# Editing a nanobody against a Bradyrhizobium PepSY domain protein

How can one binder satisfy greasy side chains, charges of both signs and the polar backbone of a strand? This site on a PepSY domain-containing protein from Bradyrhizobium presents all three. Every structure and binding effect described here is computed, not measured.

Target, possibly one domain of the protein: MRVTAVAMLISTAASAATVAREDDRERRDAVRRAVEAGDVLPLSQILPRLRGRVAGDVTGIDVERQRGRWRYEFRVIGRDGRVREVYVDARSGEIERIEEK

Starting nanobody: QVQLVESGGGLVQPGGSLRLSCAASGSIIIILASGWYRQAPGKQRELVAHISYNGNTNYADSVKGRFTISRDNAKNTVYLQMNSLKPEDTAVYYCNENYAYANGLAPGGSLDGTSWGQGTQVTVSS

Co-folded model of the target and the binder:
Amino acid sequence: MRVTAVAMLISTAASAATVAREDDRERRDAVRRAVEAGDVLPLSQILPRLRGRVAGDVTGIDVERQRGRWRYEFRVIGRDGRVREVYVDARSGEIERIEEK
Amino acid sequence: QVQLVESGGGLVQPGGSLRLSCAASGSIIIILASGWYRQAPGKQRELVAHISYNGNTNYADSVKGRFTISRDNAKNTVYLQMNSLKPEDTAVYYCNENYAYANGLAPGGSLDGTSWGQGTQVTVSS
Repeated sequence: MRVTAVAMLISTAASAATVAREDDRERRDAVRRAVEAGDVLPLSQILPRLRGRVAGDVTGIDVERQRGRWRYEFRVIGRDGRVREVYVDARSGEIERIEEK
Repeated sequence: QVQLVESGGGLVQPGGSLRLSCAASGSIIIILASGWYRQAPGKQRELVAHISYNGNTNYADSVKGRFTISRDNAKNTVYLQMNSLKPEDTAVYYCNENYAYANGLAPGGSLDGTSWGQGTQVTVSS
């Protein structure tokens, strides 16, 4: 399951909007349950850890689940304009990979 | 939902000073970036000052050396100290903040968001 941080969508129909709201509720509930179960560290614990380890500023945040694991994805822009995608294991808070773009 | 409230505007003489504040309330958030923008009558809104999550600042050329942006993370409040004010600084000042929801619990499953304040008037007249 992937939770996207960007919420700018053009609504096309009432039935489509109703389905989107229910999917969003399900994603929200899954993330909340994962935090409550200790499967995911909340962003309040992750973001300060990144500040000292990755050069640049967080501009976007996403989360996904693959094979029972939760992973945060952070978009980080450095002072030089370089963009990095930072992948963090959401349970441990460990940086798994940094991709330069 | 996150609400931003600006304060500290007013009428001041040229050469004077004002301090604007922008306070966030509502959901529990982590501020990722904050900025002050201004809009004079008949003009487009322009960036005045910006502060990033790591504390990096940027200023419009017209205000460098006179304005200072700062942030108090404990209060979720960003400030704009405006010194040596000129009539050209007359505008409505808006704060804008990009933030993360601390517990990943936004309506619609969003992990971050952006909000604007309603604005505070700054008038510098001789």

Numbering is sequential along each chain, and residues belong to the nanobody unless marked as the target's. CDR1, CDR2 and CDR3 are its binding loops. Each variant is compared with the parent, the best design so far, and its edits carry forward only if it ranks better.

## Asn54Val + Asn56Tyr

What happens when two CDR2 amides become more hydrophobic?

Result: Predicted affinity is about unchanged. Position 54 trades a hydrogen bond to the target's Gly56 backbone for packing against target Arg51 and Ala55. Tyr56 keeps the contact with target Arg79 and also reaches Ala55, so added packing may offset the lost bond.

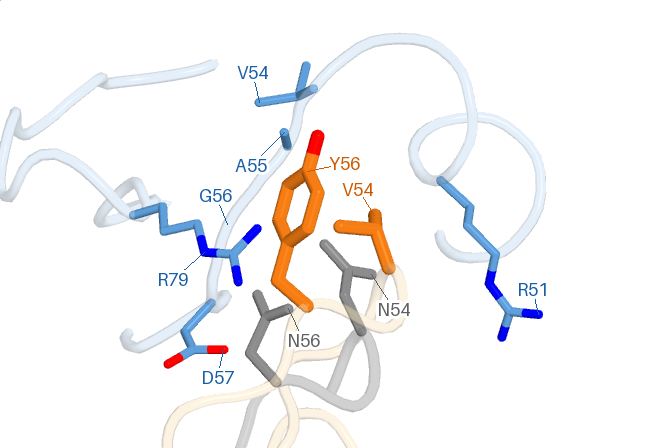
Asn54Val + Asn56Tyr near target Arg51, Ala55 and Arg79, with old side chains gray, new ones orange and target residues blue. These views use one predicted model apiece and draw its polar contacts as dashes; only those that persist from model to model count as bonds in the text.

## Ile29Phe + Leu105Pro

How does an aromatic ring in CDR1 fare alongside a proline in CDR3?

Result: The variant ranks far worse, with no reliable pose. In the parent, Leu105 rests against target Arg32, while Ile29 makes no lasting contact. Either the ring's bulk or proline's backbone constraint could be responsible.

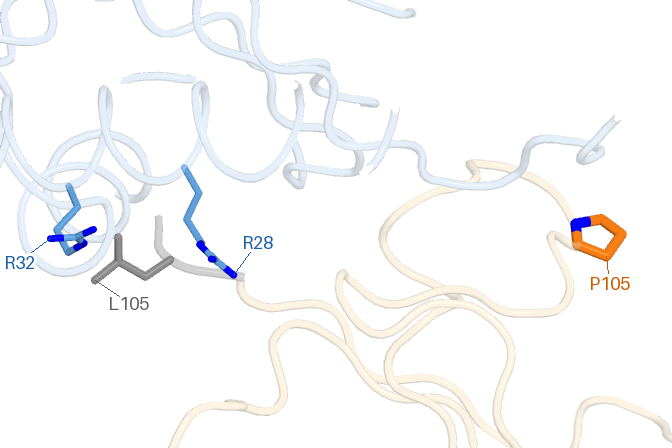
Leu105Pro overlaid on the parent's pose, near target Arg28 and Arg32.

## Asn103Arg + Leu111Ile

What if CDR3 takes on a positive charge and a leucine isomer?

Result: Predicted affinity falls sharply, and the pose becomes uncertain. Asn103 only grazes target Val35 and Pro42, but Leu111 nestles among target Leu43, Ile61, Asp62 and Val63. Isoleucine branches closer to the backbone and may fit poorly, or the target's arginines may repel Arg103.

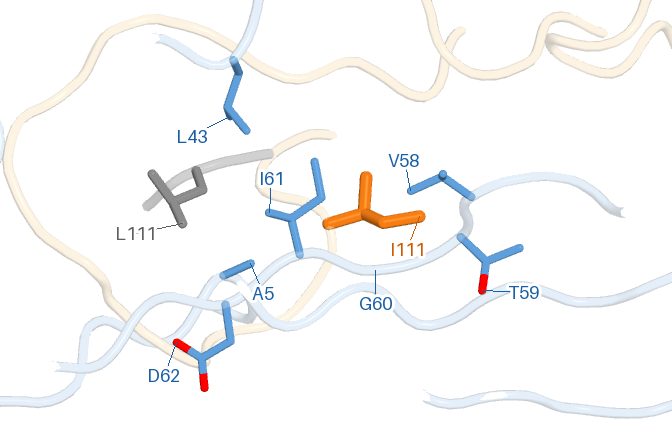
Leu111Ile overlaid on the parent's pose, near target Leu43, Ile61 and Asp62.

## Asn54Asp + Leu105Pro

What does the same proline do when paired with an acid in CDR2?

Result: Predicted affinity rises, and this becomes the parent. Pro105 touches target Val31 as well as Arg32, while Asp54 gives up the hydrogen bond to target Gly56. The pose shifts: the Gly109 backbone bonds to target Arg28, Asp112 bonds to the target's Ile61 backbone, and Ser52 loses its bond to target Asp57.

Neither edit can take sole credit, but proline's acceptance here casts suspicion on the earlier Ile29Phe.

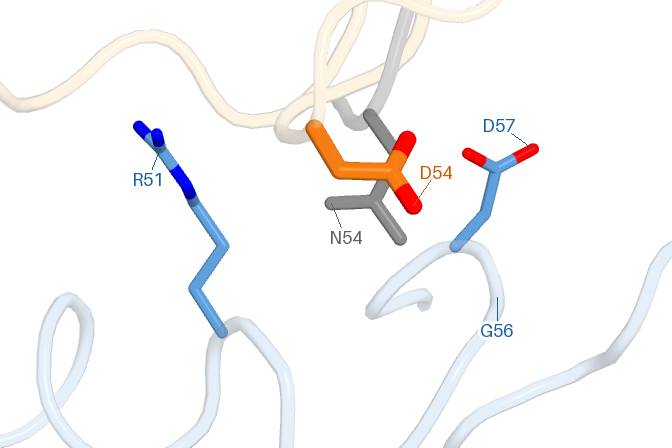
Asn54Asp beside target Arg51, Gly56 and Asp57.

## Ala100Tyr + Ser110Ala

How does CDR3 respond when one small residue grows and another shrinks?

Result: By the model, binding is much less likely, and no dependable pose emerges. Ala100 lies at the edge of contact with target Leu43, Leu47 and Ile61, and Ser110 brushes target Arg28. Tyrosine may need more room than exists, though losing serine's hydroxyl could also matter.

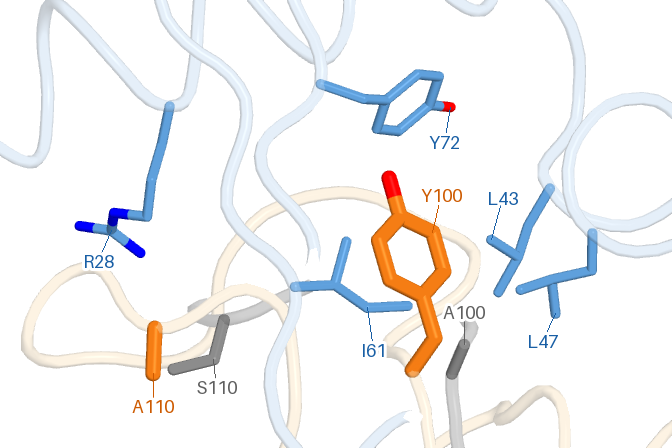
Ala100Tyr + Ser110Ala with target Arg28, Leu43, Leu47 and Ile61.

## Tyr101Ala + Ala102Ser

What follows from removing a CDR3 ring and adding a hydroxyl next door?

Result: This pair is expected to reduce affinity greatly, and its placement is unresolved. The parent's Ala102 makes backbone-to-backbone hydrogen bonds with target Leu43 and Ser44, which serine might disturb. Tyr101 hardly reaches target Leu43 but may support the loop's shape.

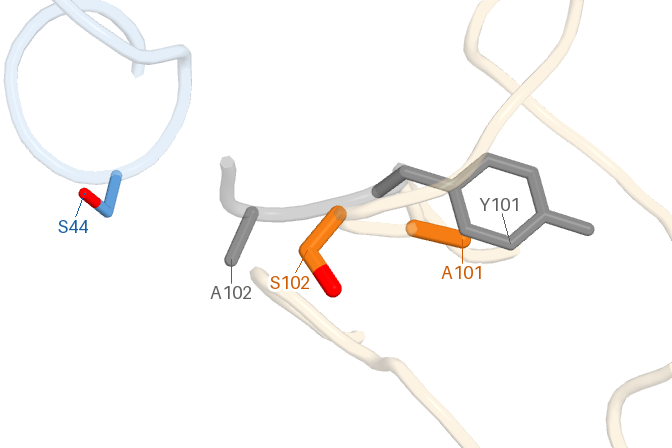
Tyr101Ala + Ala102Ser overlaid on the parent's pose, near target Ser44.

## Leu32Lys + Asp54Phe

Suppose CDR1 gains a charge while CDR2 trades one for a ring: what happens?

Result: The design ranks far worse and cannot be placed reliably. Leu32 sits against target Leu47 and Val58, nonpolar neighbours that would probably make lysine costly to bury. Asp54 only skims target Gly56, and phenylalanine's effect cannot be separated.

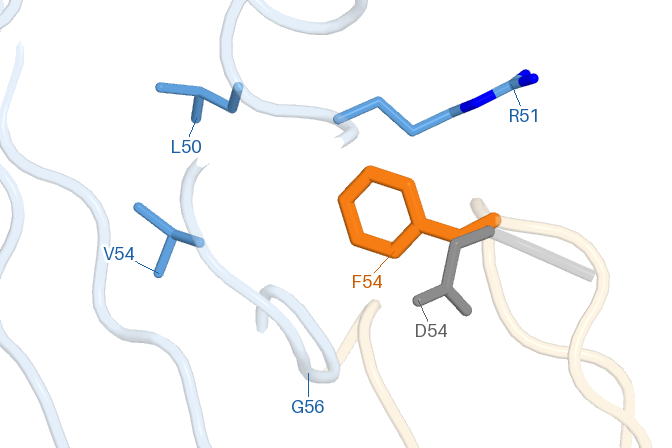
Asp54Phe overlaid on the parent's pose, near target Arg51 and Gly56.

## Leu32Phe + Asp54Pro

What about phenylalanine and proline at those same positions?

Result: Predicted affinity falls steeply, again without a trustworthy pose. Phenylalanine is hydrophobic but may be too large for leucine's place beside target Leu47 and Val58. Alternatively, proline may distort CDR2.

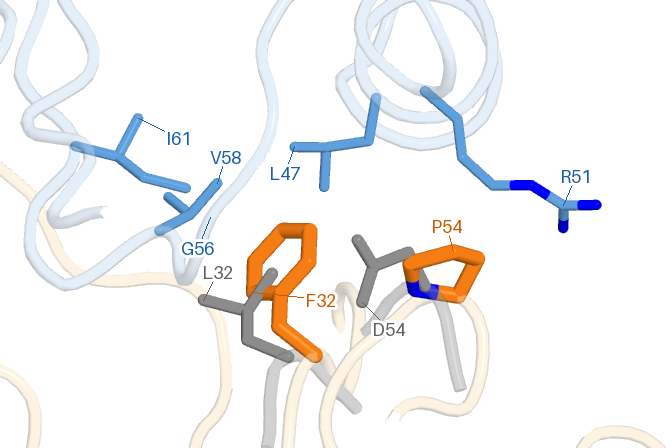
Leu32Phe + Asp54Pro overlaid on the parent's pose, near target Leu47, Gly56 and Val58.

## Ile30Arg + Leu111Ile

How does isoleucine at 111 fare with an arginine in CDR1?

Result: The model finds this variant far less likely to bind and settles on no pose. Ile30 normally covers target Leu43, Ser44 and Leu47, a largely nonpolar surface probably unsuited to a charge. Both variants carrying Leu111Ile rank poorly, but neither isolates it.

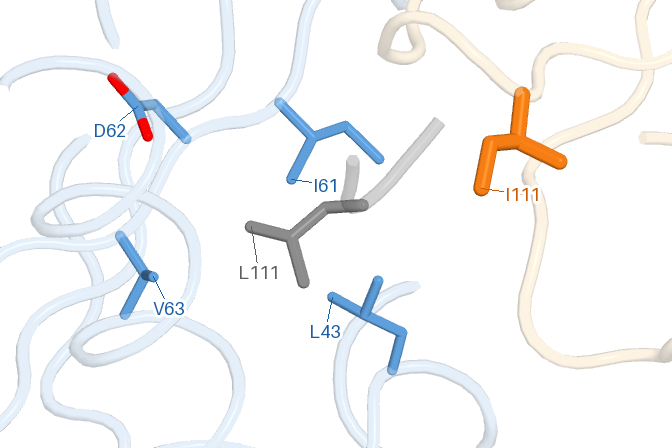
Leu111Ile overlaid on the parent's pose, near target Leu43, Ile61, Asp62 and Val63.

## Ile30Ser + Ser110Gln

What comes of a small polar residue in CDR1 and a longer one in CDR3?

Result: A large drop in affinity is predicted, with the pose in doubt. Serine probably cannot replace isoleucine's packing on the target's Leu43 and Leu47. Glutamine also adds bulk where Ser110 lightly meets target Arg28.

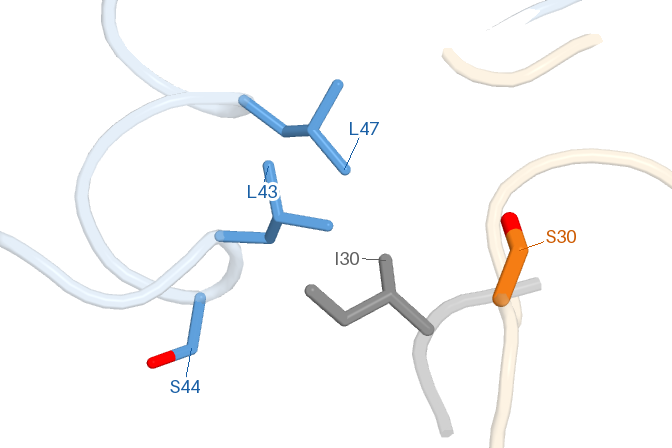
Ile30Ser overlaid on the parent's pose, near target Leu43, Ser44 and Leu47.

## Pro105Leu + Pro107Ile

What if two CDR3 prolines become branched hydrophobic residues?

Result: The variant ranks worse. Leu105 keeps target Val31 but exchanges Arg32 for Val35, and the faint contact at 107 moves from target Arg32 to Arg28. His50 gains a hydrogen bond to target Asp57, but Ala102 loses its backbone bonds to target Leu43 and Ser44, as does Gly109 to target Arg28. The prolines may hold the loop in shape for those bonds.

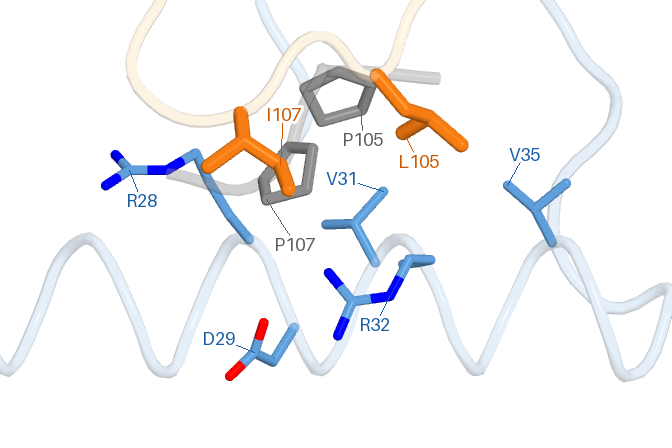
Pro105Leu + Pro107Ile with target Arg28, Val31, Arg32 and Val35.

## Ser52Val + Gly55Asp

How do a valine and a second acid affect CDR2?

Result: These edits are expected to enhance affinity, and both carry forward. Val52 packs against target Asp57, which serine scarcely reached. Asp55 forms a salt bridge with target Arg51, where glycine had no stable contact.

Nearby, Tyr53 gains contact with target Val58, while Asp54 adds a backbone hydrogen bond with target Gly56 and a salt bridge with target Arg79. Matching acids to arginines plausibly helps, though valine may contribute too.

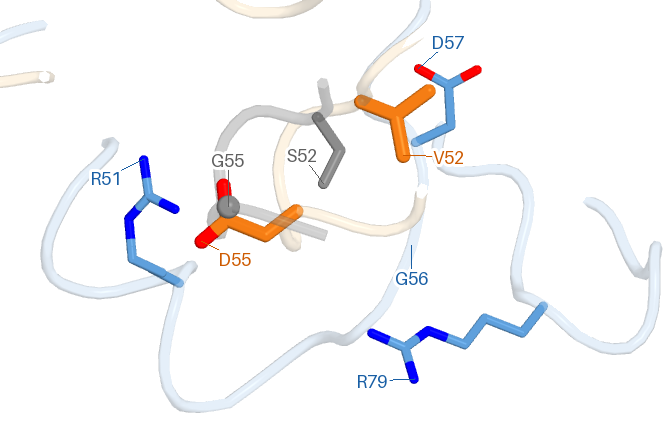
Ser52Val + Gly55Asp with target Arg51, Asp57 and Arg79.

## Pro105Gly + Asp112Tyr

What does CDR3 make of added flexibility and a ring in place of an acid?

Result: Predicted affinity falls a long way. Gly105 gives up proline's packing on target Val31 and Arg32. Tyr112 lies along target Thr59, Gly60 and Ile61, bonding to the backbone of Thr59 instead of Ile61, and Asp54 loses its backbone bond with target Gly56. A looser loop or the relocated bond may outweigh the ring's broader contact.

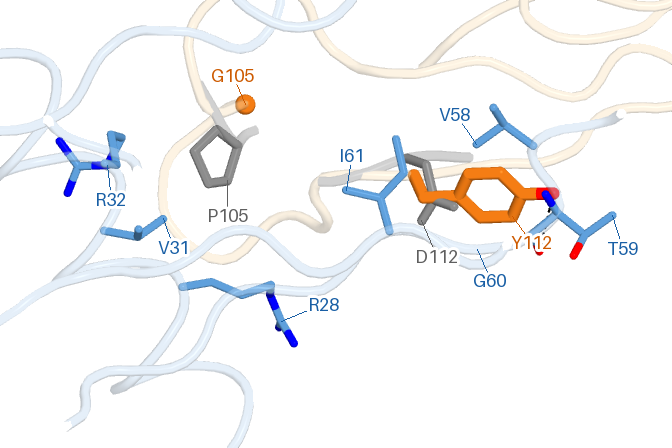
Pro105Gly + Asp112Tyr with target Val31, Arg32, Thr59 and Ile61.

## Pro105Thr + Leu111Ala

How do threonine and alanine serve at these CDR3 positions?

Result: They rank far worse, leaving no credible pose. Alanine is probably too short to fill leucine's place by target Ile61, Asp62 and Val63. Threonine also removes the proline ring that meets target Val31 and Arg32.

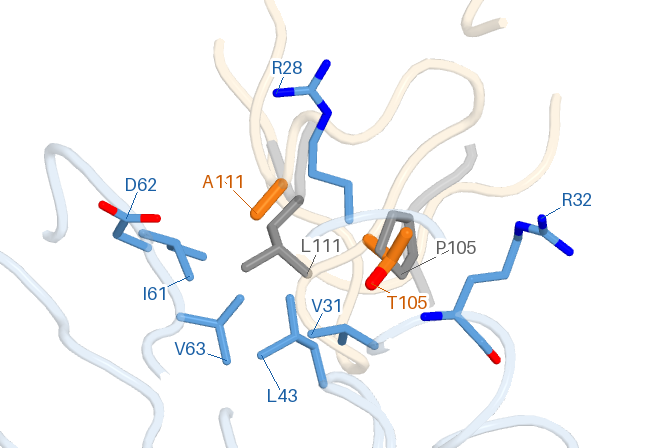
Pro105Thr + Leu111Ala overlaid on the parent's pose, near target Val31, Arg32, Ile61 and Val63.

## Ile30Leu + Ser110Ala

What is the effect of moving a branch in CDR1 and removing a hydroxyl in CDR3?

Result: Binding becomes much less likely, by the model. Leu30 contacts target Leu43 in place of Ser44 and Leu47, and position 110 loses its light touch on target Arg28. The pose shifts, breaking the bonds from Asp54 and Asp112 to the target's Gly56 and Ile61 backbone. Isoleucine's shape may matter, but Ser110Ala also appears in an earlier poor variant.

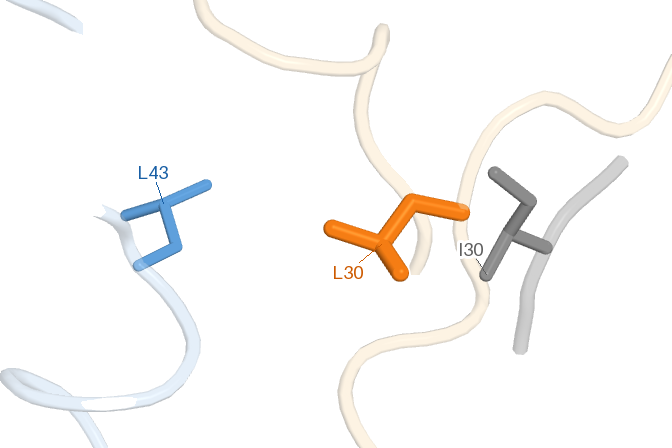
Ile30Leu near target Leu43, with the parent overlaid on the new pose.

## Leu32Met + Asn98Leu

What happens with a flexible methionine in CDR1 and a leucine early in CDR3?

Result: Expected affinity drops heavily, and the complex is poorly defined. Methionine may fit target Leu47 and Val58 less snugly than leucine. Asn98 just reaches target Val58 and Thr59, and its replacement offers that strand no polar side chain.

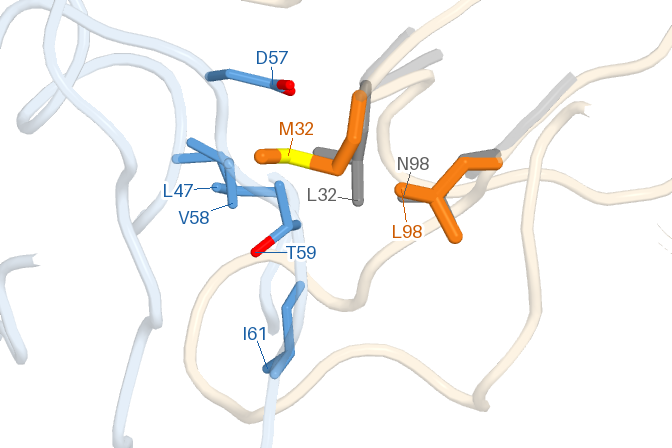
Leu32Met + Asn98Leu overlaid on the parent's pose, near target Leu47, Val58 and Thr59.

## Asn98Tyr + Gly108Asp

How does tyrosine at 98 fare with an acid further along CDR3?

Result: Predicted affinity rises, and both edits are kept. Unlike asparagine, Tyr98 packs against target Thr59 and hydrogen-bonds to the target's Thr59 and Gly60 backbone. Where glycine only brushed target Arg28 and Asp29, Asp108 makes a backbone hydrogen bond to that arginine. Pro107 gains a backbone bond to target Arg32 as Pro105 loses its packing there. Tyrosine's reach and polarity may suit the strand, but either edit could drive the gain.

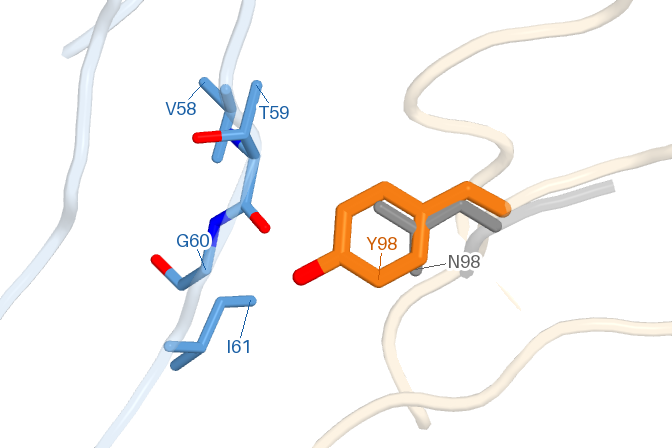
Asn98Tyr beside target Val58, Thr59, Gly60 and Ile61.

## What this target wants

The best design combines Ser52Val + Asn54Asp + Gly55Asp + Asn98Tyr + Leu105Pro + Gly108Asp. It ranks far better than the start, and its interface is predicted with confidence.

Final nanobody: QVQLVESGGGLVQPGGSLRLSCAASGSIIIILASGWYRQAPGKQRELVAHIVYDDNTNYADSVKGRFTISRDNAKNTVYLQMNSLKPEDTAVYYCNEYYAYANGPAPDGSLDGTSWGQGTQVTVSS

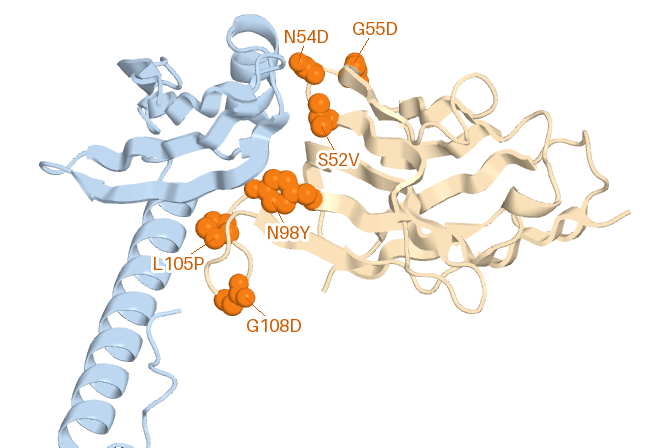
The final complex, with the target pale blue, the nanobody pale orange and side chains changed from the start as orange spheres.

The predictions favor closely fitted aliphatic side chains: Ile30 and Leu32 around target Leu47, and Leu111 against target Ile61, Val63 and Tyr72. In CDR2, they favor packing from Val52 and Tyr53, with acids at 54 and 55 facing target Arg79 and Arg51, although framework Arg71 leaves a like charge near the latter.

In CDR3, they favor hydrogen bonds to the target's backbone from Tyr98, Ala102 and Asp112. They also favor prolines at 105 and 107, in a loop whose own backbone meets target Arg28 and Arg32.

They argue against replacing 30, 32 or 111 even with similar residues, adding bulk at 29 or 100, and loosening CDR3. Because the edits come in pairs, each of these single-position lessons remains an inference.